# Side chains at the interface of an ENY2 minibinder

The starting design was a 73-residue minibinder that laid four β-strands against the helices of its target, the plant transcription and mRNA export factor ENY2.

Target sequence: MRPSINRPPTPEAEEDQEKEPTLQEIINIKLIESGEKERLKELLRERLTECGWRDEMKALCRAFTRKKGRNNVTVDDLVHVITPKGRASVPDSVKAELLQRIRTFLVSAAL

Starting binder sequence: MKFFIIVLAIRINGKPIPLFGYNDEDDEEPEFKFEDFPEEIQFAKDGDLLFIYLILDDDGNPTDIEIEIIKLN

Folding the sequences together gives this model.
């Protein structure tokens, strides 16, 4: 007859939590070791350059600064004009491609 | 100028896990803490991708944040 396996309580003062990696640290290590992090970063950068997102956002910010002056651009301008255009200018295909790549990676890494 | 940063995070076990980001000026990864998370994250599910859009001022402080939840249907 095998004894029941219940983990004994661990004293809180003895627990060395800094030795155990968090889930975020584990995922980051796996992304780096596989080379997938660099591939994903390059993919995103390439897609944003190809669709003109980077140039479009720079032009929008420059035009807004010229129109209002550098010290007159407000948080409301950013929230209501600039940030939504930045979001809308990323193609849905880019978002879907990244999601699929990331989920495939997580499955292959047993996460 | 322009300080558009995109951070991608994936939701796992109820938590958004930052993966990497795009910085408009260089390849340095932006530091983003989820303690200031907008309420929209409560509508994400595990396996959803978060596109986090940030605008920073000249000092590197966030002036705006928007989060988009990307789902597989």
């Amino acid at each position: 007859m095998r004894p029941s396996i219940n983990r004994p309580p661990t004293p809180e003062a003895e627990e060395d939590q800094e030795k155990e990696p968090t889930l975020q640290e584990i995922i980051n290590i796996k992304l780096i070791e596989s080379g997938e992090k660099e591939r994903l970063k390059e993919l995103l950068r390439e897609r944003l350059t190809e669709c003109g997102w980077r140039d479009e956002m720079k032009a929008l910010c420059r035009a807004f600064t010229r129109k209002k002056g550098r010290n007159n651009v407000t948080v409301d301008d950013l929230v209501h004009v600039i940030t939504p255009k930045g979001r809308a200018s990323v193609p849905d295909s880019v978002k879907a491609e990244l999601l699929q790549r990331i989920r495939t990676f997580l499955v292959s890494a047993a996460l | 100028m322009k300080f558009f940063i995109i951070v991608l995070a994936i939701r796992i076990n109820g938590k958004p896990i930052p993966l990497f980001g795009y910085n408009d000026e260089d390849d340095e990864e932006p530091e983003f803490k989820f303690e200031d998370f907008p309420e929209e994250i409560q509508f994400a599910k595990d396996g959803d991708l978060l596109f986090i859009y940030l605008i920073l001022d000249d000092d590197g402080n966030p002036t705006d944040i928007e989060i988009e939840i990307i789902k597989l249907n």

The binder's first two strands met a largely hydrophobic surface that included target Leu23, Leu44, Trp53 and Ile102. Its third and fourth strands crossed the target from Val79 to Arg103, and acidic binder residues paired with nearby arginines and lysines. All structures were computed, and every reported effect came from a model's assessment of the interface rather than from measurement.

Each step edited the reference, meaning the best design up to that point.

## Step 1: Ile10→Ala

Binder Ile10, on the first strand, rested against target Ile102 and Leu106. Ile10→Ala left a much weaker predicted binder and was discarded. The model could not place the variant reliably. Alanine's methyl group was probably too short to fill this hydrophobic site.

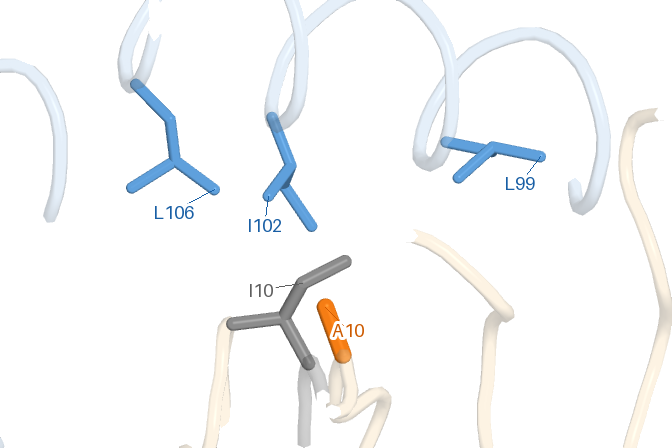
Ile10→Ala overlaid on the earlier pose near target Ile102 and Leu106, with the old side chain gray, the new one orange and target residues blue. Only one of the repeated predictions is pictured each time, with dashes for its possible hydrogen bonds; a bond that most other predictions lack is treated as absent in the text.

## Step 2: Glu68→Asp

On the fourth strand, binder Glu68 formed salt bridges with target Arg87 and Lys95. Glu68→Asp seemed to leave predicted affinity intact, and the reference stood. Aspartate kept both bridges, suggesting that the flexible basic partners could reach a shorter acid.

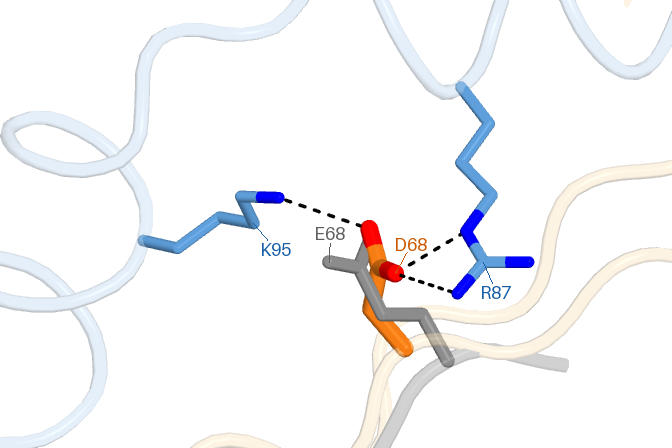
Glu68→Asp with target Arg87 and Lys95.

## Step 3: Phe20→His

Binder Phe20, on the second strand, lay among target Lys37, Leu40, Lys41 and Leu44. Carrying Phe20→His, the binder was severely impaired in predicted binding, and the edit was dropped. No dependable pose emerged. A smaller, polar ring probably suited the leucines and the lysines' hydrocarbon stems poorly.

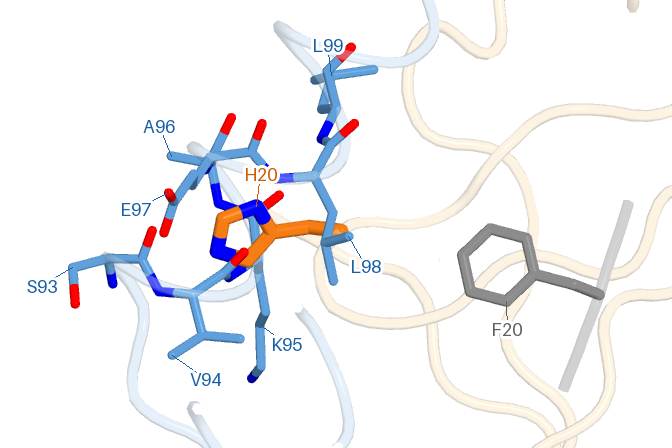
Phe20→His overlaid on the earlier pose, with target residues Ser93 to Leu99 drawn.

## Step 4: Lys2→Leu and Thr63→Leu

Binder Lys2, in the N-terminal loop, had no lasting target contact, while Thr63 on the fourth strand grazed target Val75. The binder with Lys2→Leu and Thr63→Leu was predicted to outbind the reference and replaced it. Leu2 reached target Phe64, and Leu63 settled against target Val75 and Val79. The added hydrophobic burial apparently outweighed a lost salt bridge between binder Asp27 and target Arg45.

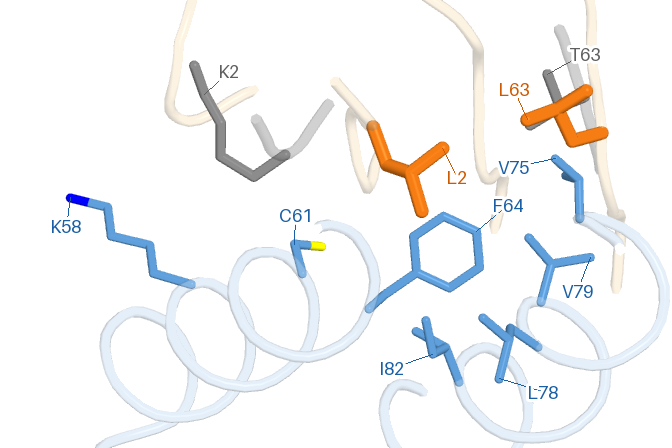
Lys2→Leu and Thr63→Leu with target Phe64, Val75 and Val79.

## Step 5: Leu2→Lys

Leu2→Lys removed the binder leucine touching target Phe64 while retaining Leu63. The modelled complex was likely far looser than the reference's, so Leu2 stayed. The variant had no trustworthy placement. This implied that Leu63 alone could not deliver the previous gain, although the contacts did not explain so steep a fall, since the starting design also had Lys2.

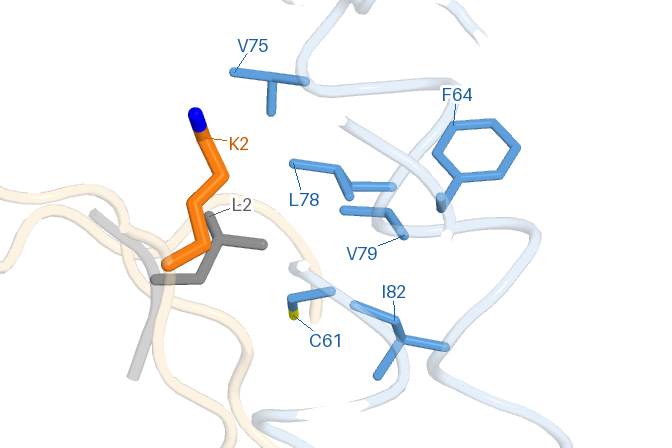
Leu2→Lys with target Cys61, Phe64 and Val79.

## Step 6: Leu49→Trp and Glu68→Gln

Binder Leu49, on the third strand, touched target Leu98, Leu99 and Ile102, and Glu68 now bridged to target Lys95. Leu49→Trp with Glu68→Gln left a far weaker predicted binder, and neither was kept. The binding mode became uncertain. Tryptophan may have crowded the site, and glutamine gave up a charge, but their effects could not be separated.

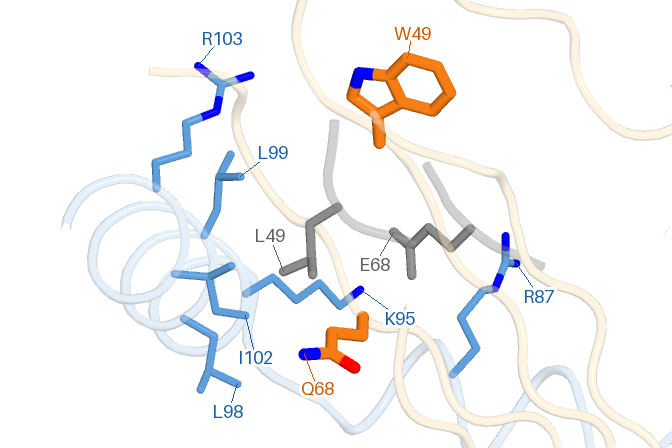
Leu49→Trp and Glu68→Gln overlaid on the earlier pose, with target Arg87, Lys95, Leu98, Leu99 and Ile102.

## Step 7: Pro18→His

Binder Pro18, on the second strand, leaned on target Gln24. Pro18→His seemed to enhance predicted affinity, giving a new reference. His18 made a backbone hydrogen bond to that glutamine. Proline lacks an amide hydrogen and restricts the backbone, so its removal may have mattered more than the histidine ring.

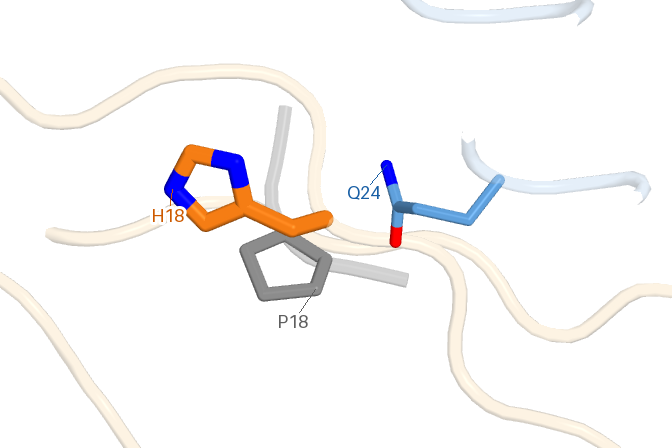
Pro18→His with target Gln24.

## Step 8: Leu49→Gln, Tyr53→Phe and Leu72→Phe

Binder Leu49 contacted target Leu98 and Leu99, Tyr53 on the same strand met target Arg87, and Leu72 in the final loop touched target Leu99 and Arg103. Carrying Leu49→Gln, Tyr53→Phe and Leu72→Phe, the binder was greatly impaired in computed binding, and all three were dropped. The model found no convincing arrangement. A polar glutamine among leucines was a plausible cause, though it was not isolated.

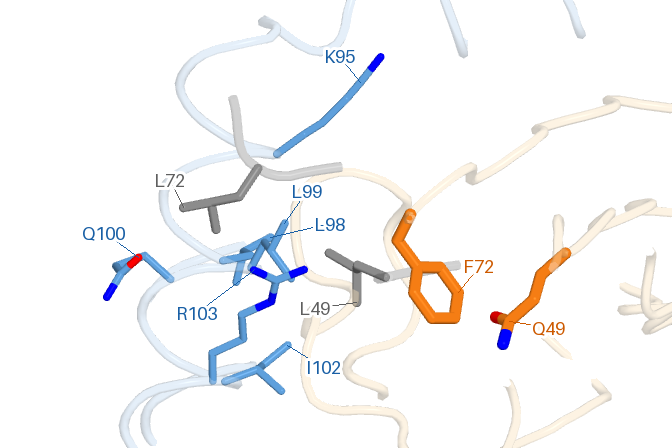
Leu49→Gln and Leu72→Phe overlaid on the earlier pose, with target Leu98, Leu99 and Arg103.

## Step 9: Glu66→Asp

Binder Glu66, on the fourth strand, paired with target Arg87. The binder with Glu66→Asp roughly matched the reference in predicted binding and did not replace it. The salt bridge survived, so either acid appeared long enough.

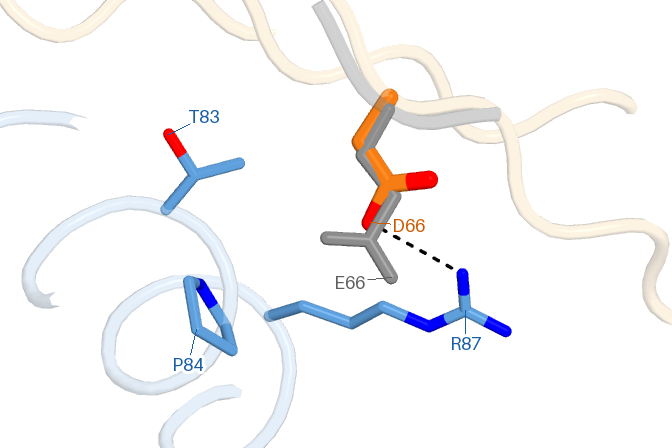
Glu66→Asp with target Thr83 and Arg87.

## Step 10: Leu19→Phe, Asp64→Leu and Glu66→Met

Binder Leu19, on the second strand, touched target Leu31 and Ile102. On the fourth, Asp64 hydrogen-bonded to target His80 and Thr83, and Glu66 paired with target Arg87. With Leu19→Phe, Asp64→Leu and Glu66→Met, the complex was predicted to be much looser, and the reference remained. Its geometry was unreliable. Lost polar pairings or crowding by phenylalanine could each have contributed.

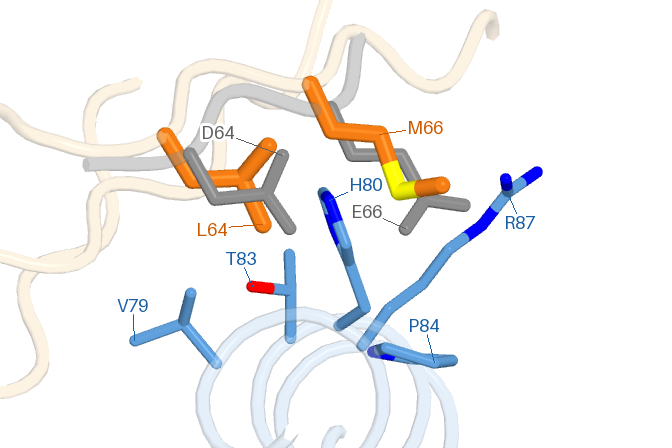
Asp64→Leu and Glu66→Met overlaid on the earlier pose, with target His80, Thr83 and Arg87.

## Step 11: Asp24→Ala

Binder Asp24, in a loop, formed salt bridges with target Arg54 and Lys58. Asp24→Ala left an about equally good predicted binder and was not adopted. Alanine only brushed target Arg54, while binder Glu25 gained contact with target Lys58. The acid-rich loop may have compensated for the lost charge.

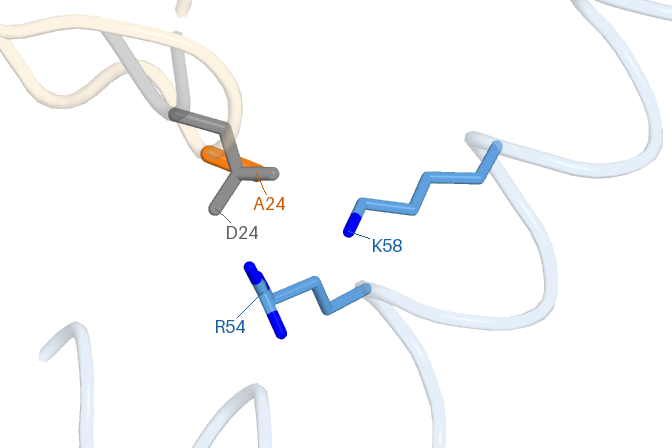
Asp24→Ala with target Arg54 and Lys58.

## Step 12: Phe4→Arg, Gly47→Asn and Leu63→Ile

Binder Phe4, on the first strand, nestled against target Trp53, Met57 and Ile82. Gly47, on the third, made a backbone hydrogen bond to target Arg103, and Leu63 touched target Val79. Together, Phe4→Arg, Gly47→Asn and Leu63→Ile seemed to diminish predicted affinity sharply and were discarded. The variant could not be positioned with confidence. Putting arginine into a hydrophobic site was the likeliest cause, but the other edits could have shared the cost.

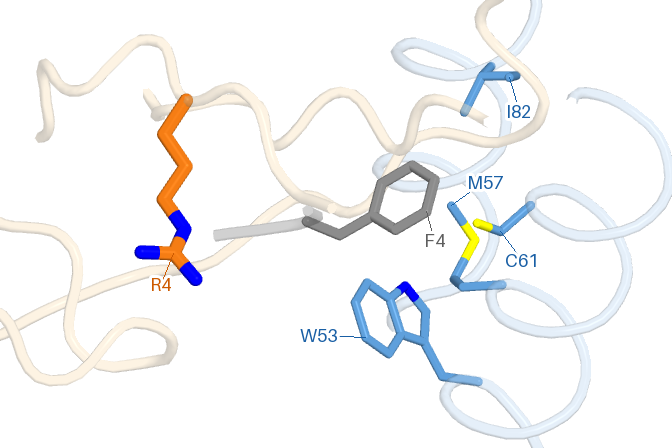
Phe4→Arg overlaid on the earlier pose, with target Trp53, Met57 and Ile82.

## Step 13: Leu2→Phe and Glu29→Ile

Binder Leu2 contacted target Phe64 and Val79, while Glu29, in a loop, bridged to target Lys37 and Lys41. Carrying Leu2→Phe and Glu29→Ile, the binder was essentially unchanged in predicted binding, and the reference stood. Phe2 only skimmed target Cys61, and Ile29 had no stable partner. These bridges seemed dispensable, and position 2 may have needed nonpolar character more than a particular contact.

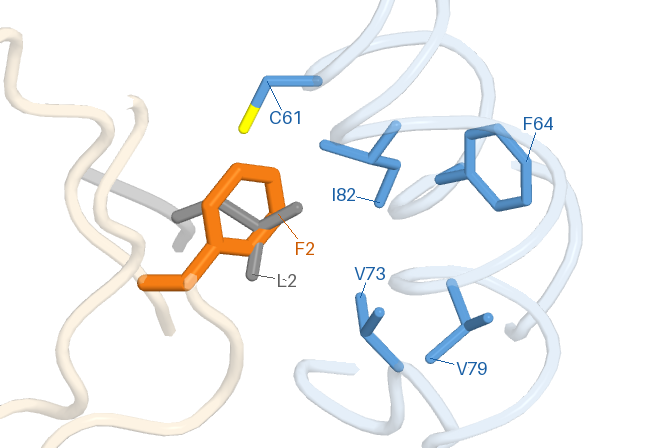
Leu2→Phe with target Cys61, Phe64 and Val79.

## Step 14: Pro16→Asn, Gly47→Ser and Glu66→Arg

Binder Pro16, on the second strand, lightly touched target Gln24. Gly47 hydrogen-bonded to target Arg103, and Glu66 paired with target Arg87. The binder with Pro16→Asn, Gly47→Ser and Glu66→Arg was predicted to underperform the reference and was set aside. Asn16 kept the light contact, Ser47 lost the backbone bond, and Arg66 placed a positive charge beside target Arg87. Repulsion and the missing bond were both plausible costs.

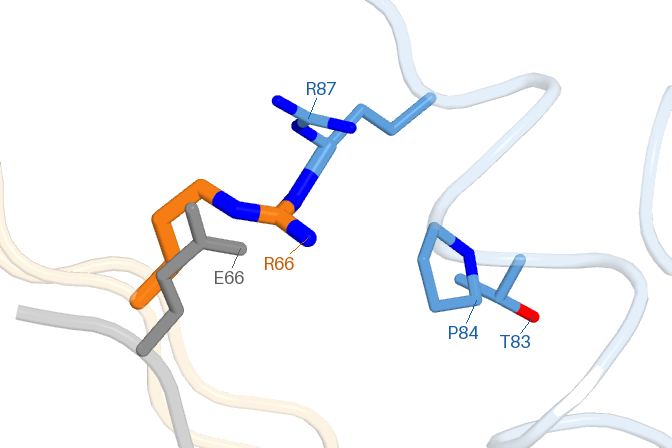
Glu66→Arg with target Thr83 and Arg87.

## Step 15: Asp64→Ser, Ile65→Val and Glu66→Asp

Along the binder's fourth strand, Asp64 touched target Val79 and hydrogen-bonded to target His80 and Thr83, Ile65 had no regular partner, and Glu66 paired with target Arg87. With Asp64→Ser, Ile65→Val and Glu66→Asp, the modelled complex was likely tighter, and this design became the reference.

Ser64 kept the bond to target Thr83, Asp66 kept the salt bridge, and Val65 stayed out of contact. Elsewhere, binder Leu2, Ile6 and Tyr22 gained contacts with target Leu78, Leu48 and Trp53, respectively. Smaller side chains may have let the sheet seat better. Glu66→Asp alone had been neutral, which pointed to the other edits or to the combination.

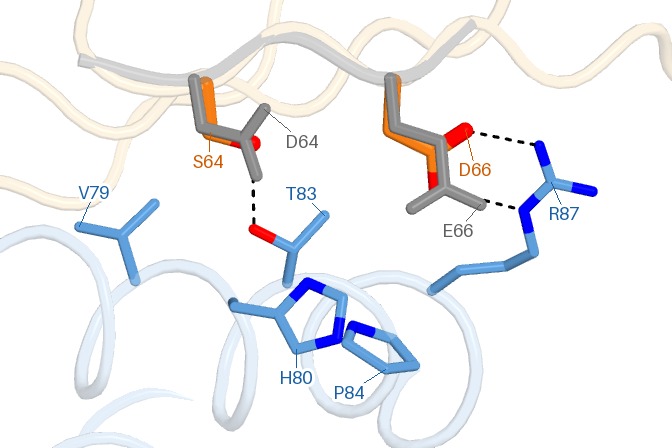
Asp64→Ser and Glu66→Asp with target His80, Thr83 and Arg87.

## Step 16: Ile10→Ala, Lys33→Asp and Ile55→Val

Binder Ile10 touched target Leu106, Lys33 in a loop had no persistent contact, and Ile55 on the third strand met target Val79 and Ile82. Ile10→Ala, Lys33→Asp and Ile55→Val left a weaker predicted binder and were not kept. Neither Ala10 nor Asp33 engaged the target, and Val55 reached only target Ile82. Lost hydrophobic contact was the probable cost, as in step 1, although this time the model still placed the binder.

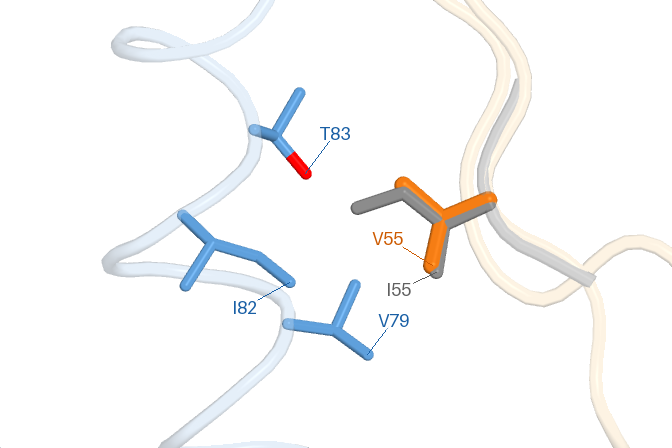
Ile55→Val with target Val79 and Ile82.

## What ENY2 wants from a binder

The best design came from step 15 and carried Lys2→Leu, Pro18→His, Thr63→Leu, Asp64→Ser, Ile65→Val and Glu66→Asp. It was predicted to bind far better than the starting design, with a confidently modelled interface.

Final binder sequence: MLFFIIVLAIRINGKPIHLFGYNDEDDEEPEFKFEDFPEEIQFAKDGDLLFIYLILDDDGNPLSVDIEIIKLN

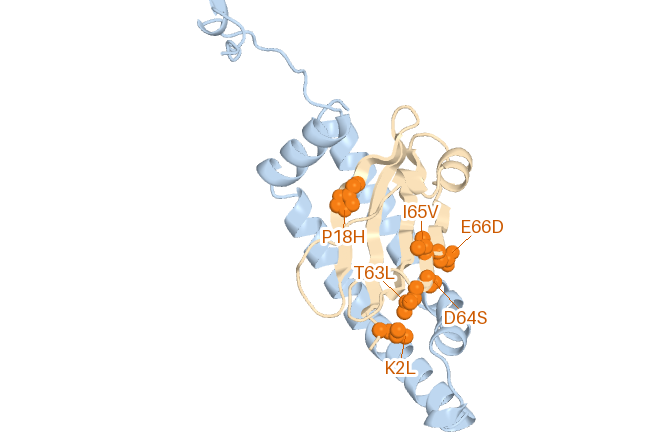
The final complex, with the target pale blue, the binder pale orange and side chains that differ from the start as orange spheres.

The predictions favored broad hydrophobic coverage of the target's helices. Single edits supported binder Ile10 near target Leu106, Phe20 against target Leu40 and Leu44, and a nonpolar residue at binder position 2. Combined edits gave less direct support to binder Phe4, Leu49, Ile55 and Leu63.

At the polar sites, the predictions favored histidine over proline at binder position 18, with a backbone bond to target Gln24. The preferred fourth strand had a small hydrogen-bonding residue at 64 facing target Thr83, and acids of either length served at 66 and 68 near target Arg87 and Lys95. The binder's loop acids at 24 and 29 appeared more expendable.

The changes to avoid, on these predictions, were shrinking the central hydrophobic side chains or making them polar. Designs with tryptophan at binder position 49 or a positive charge facing target Arg87 also fared worse, though only in combination with other edits.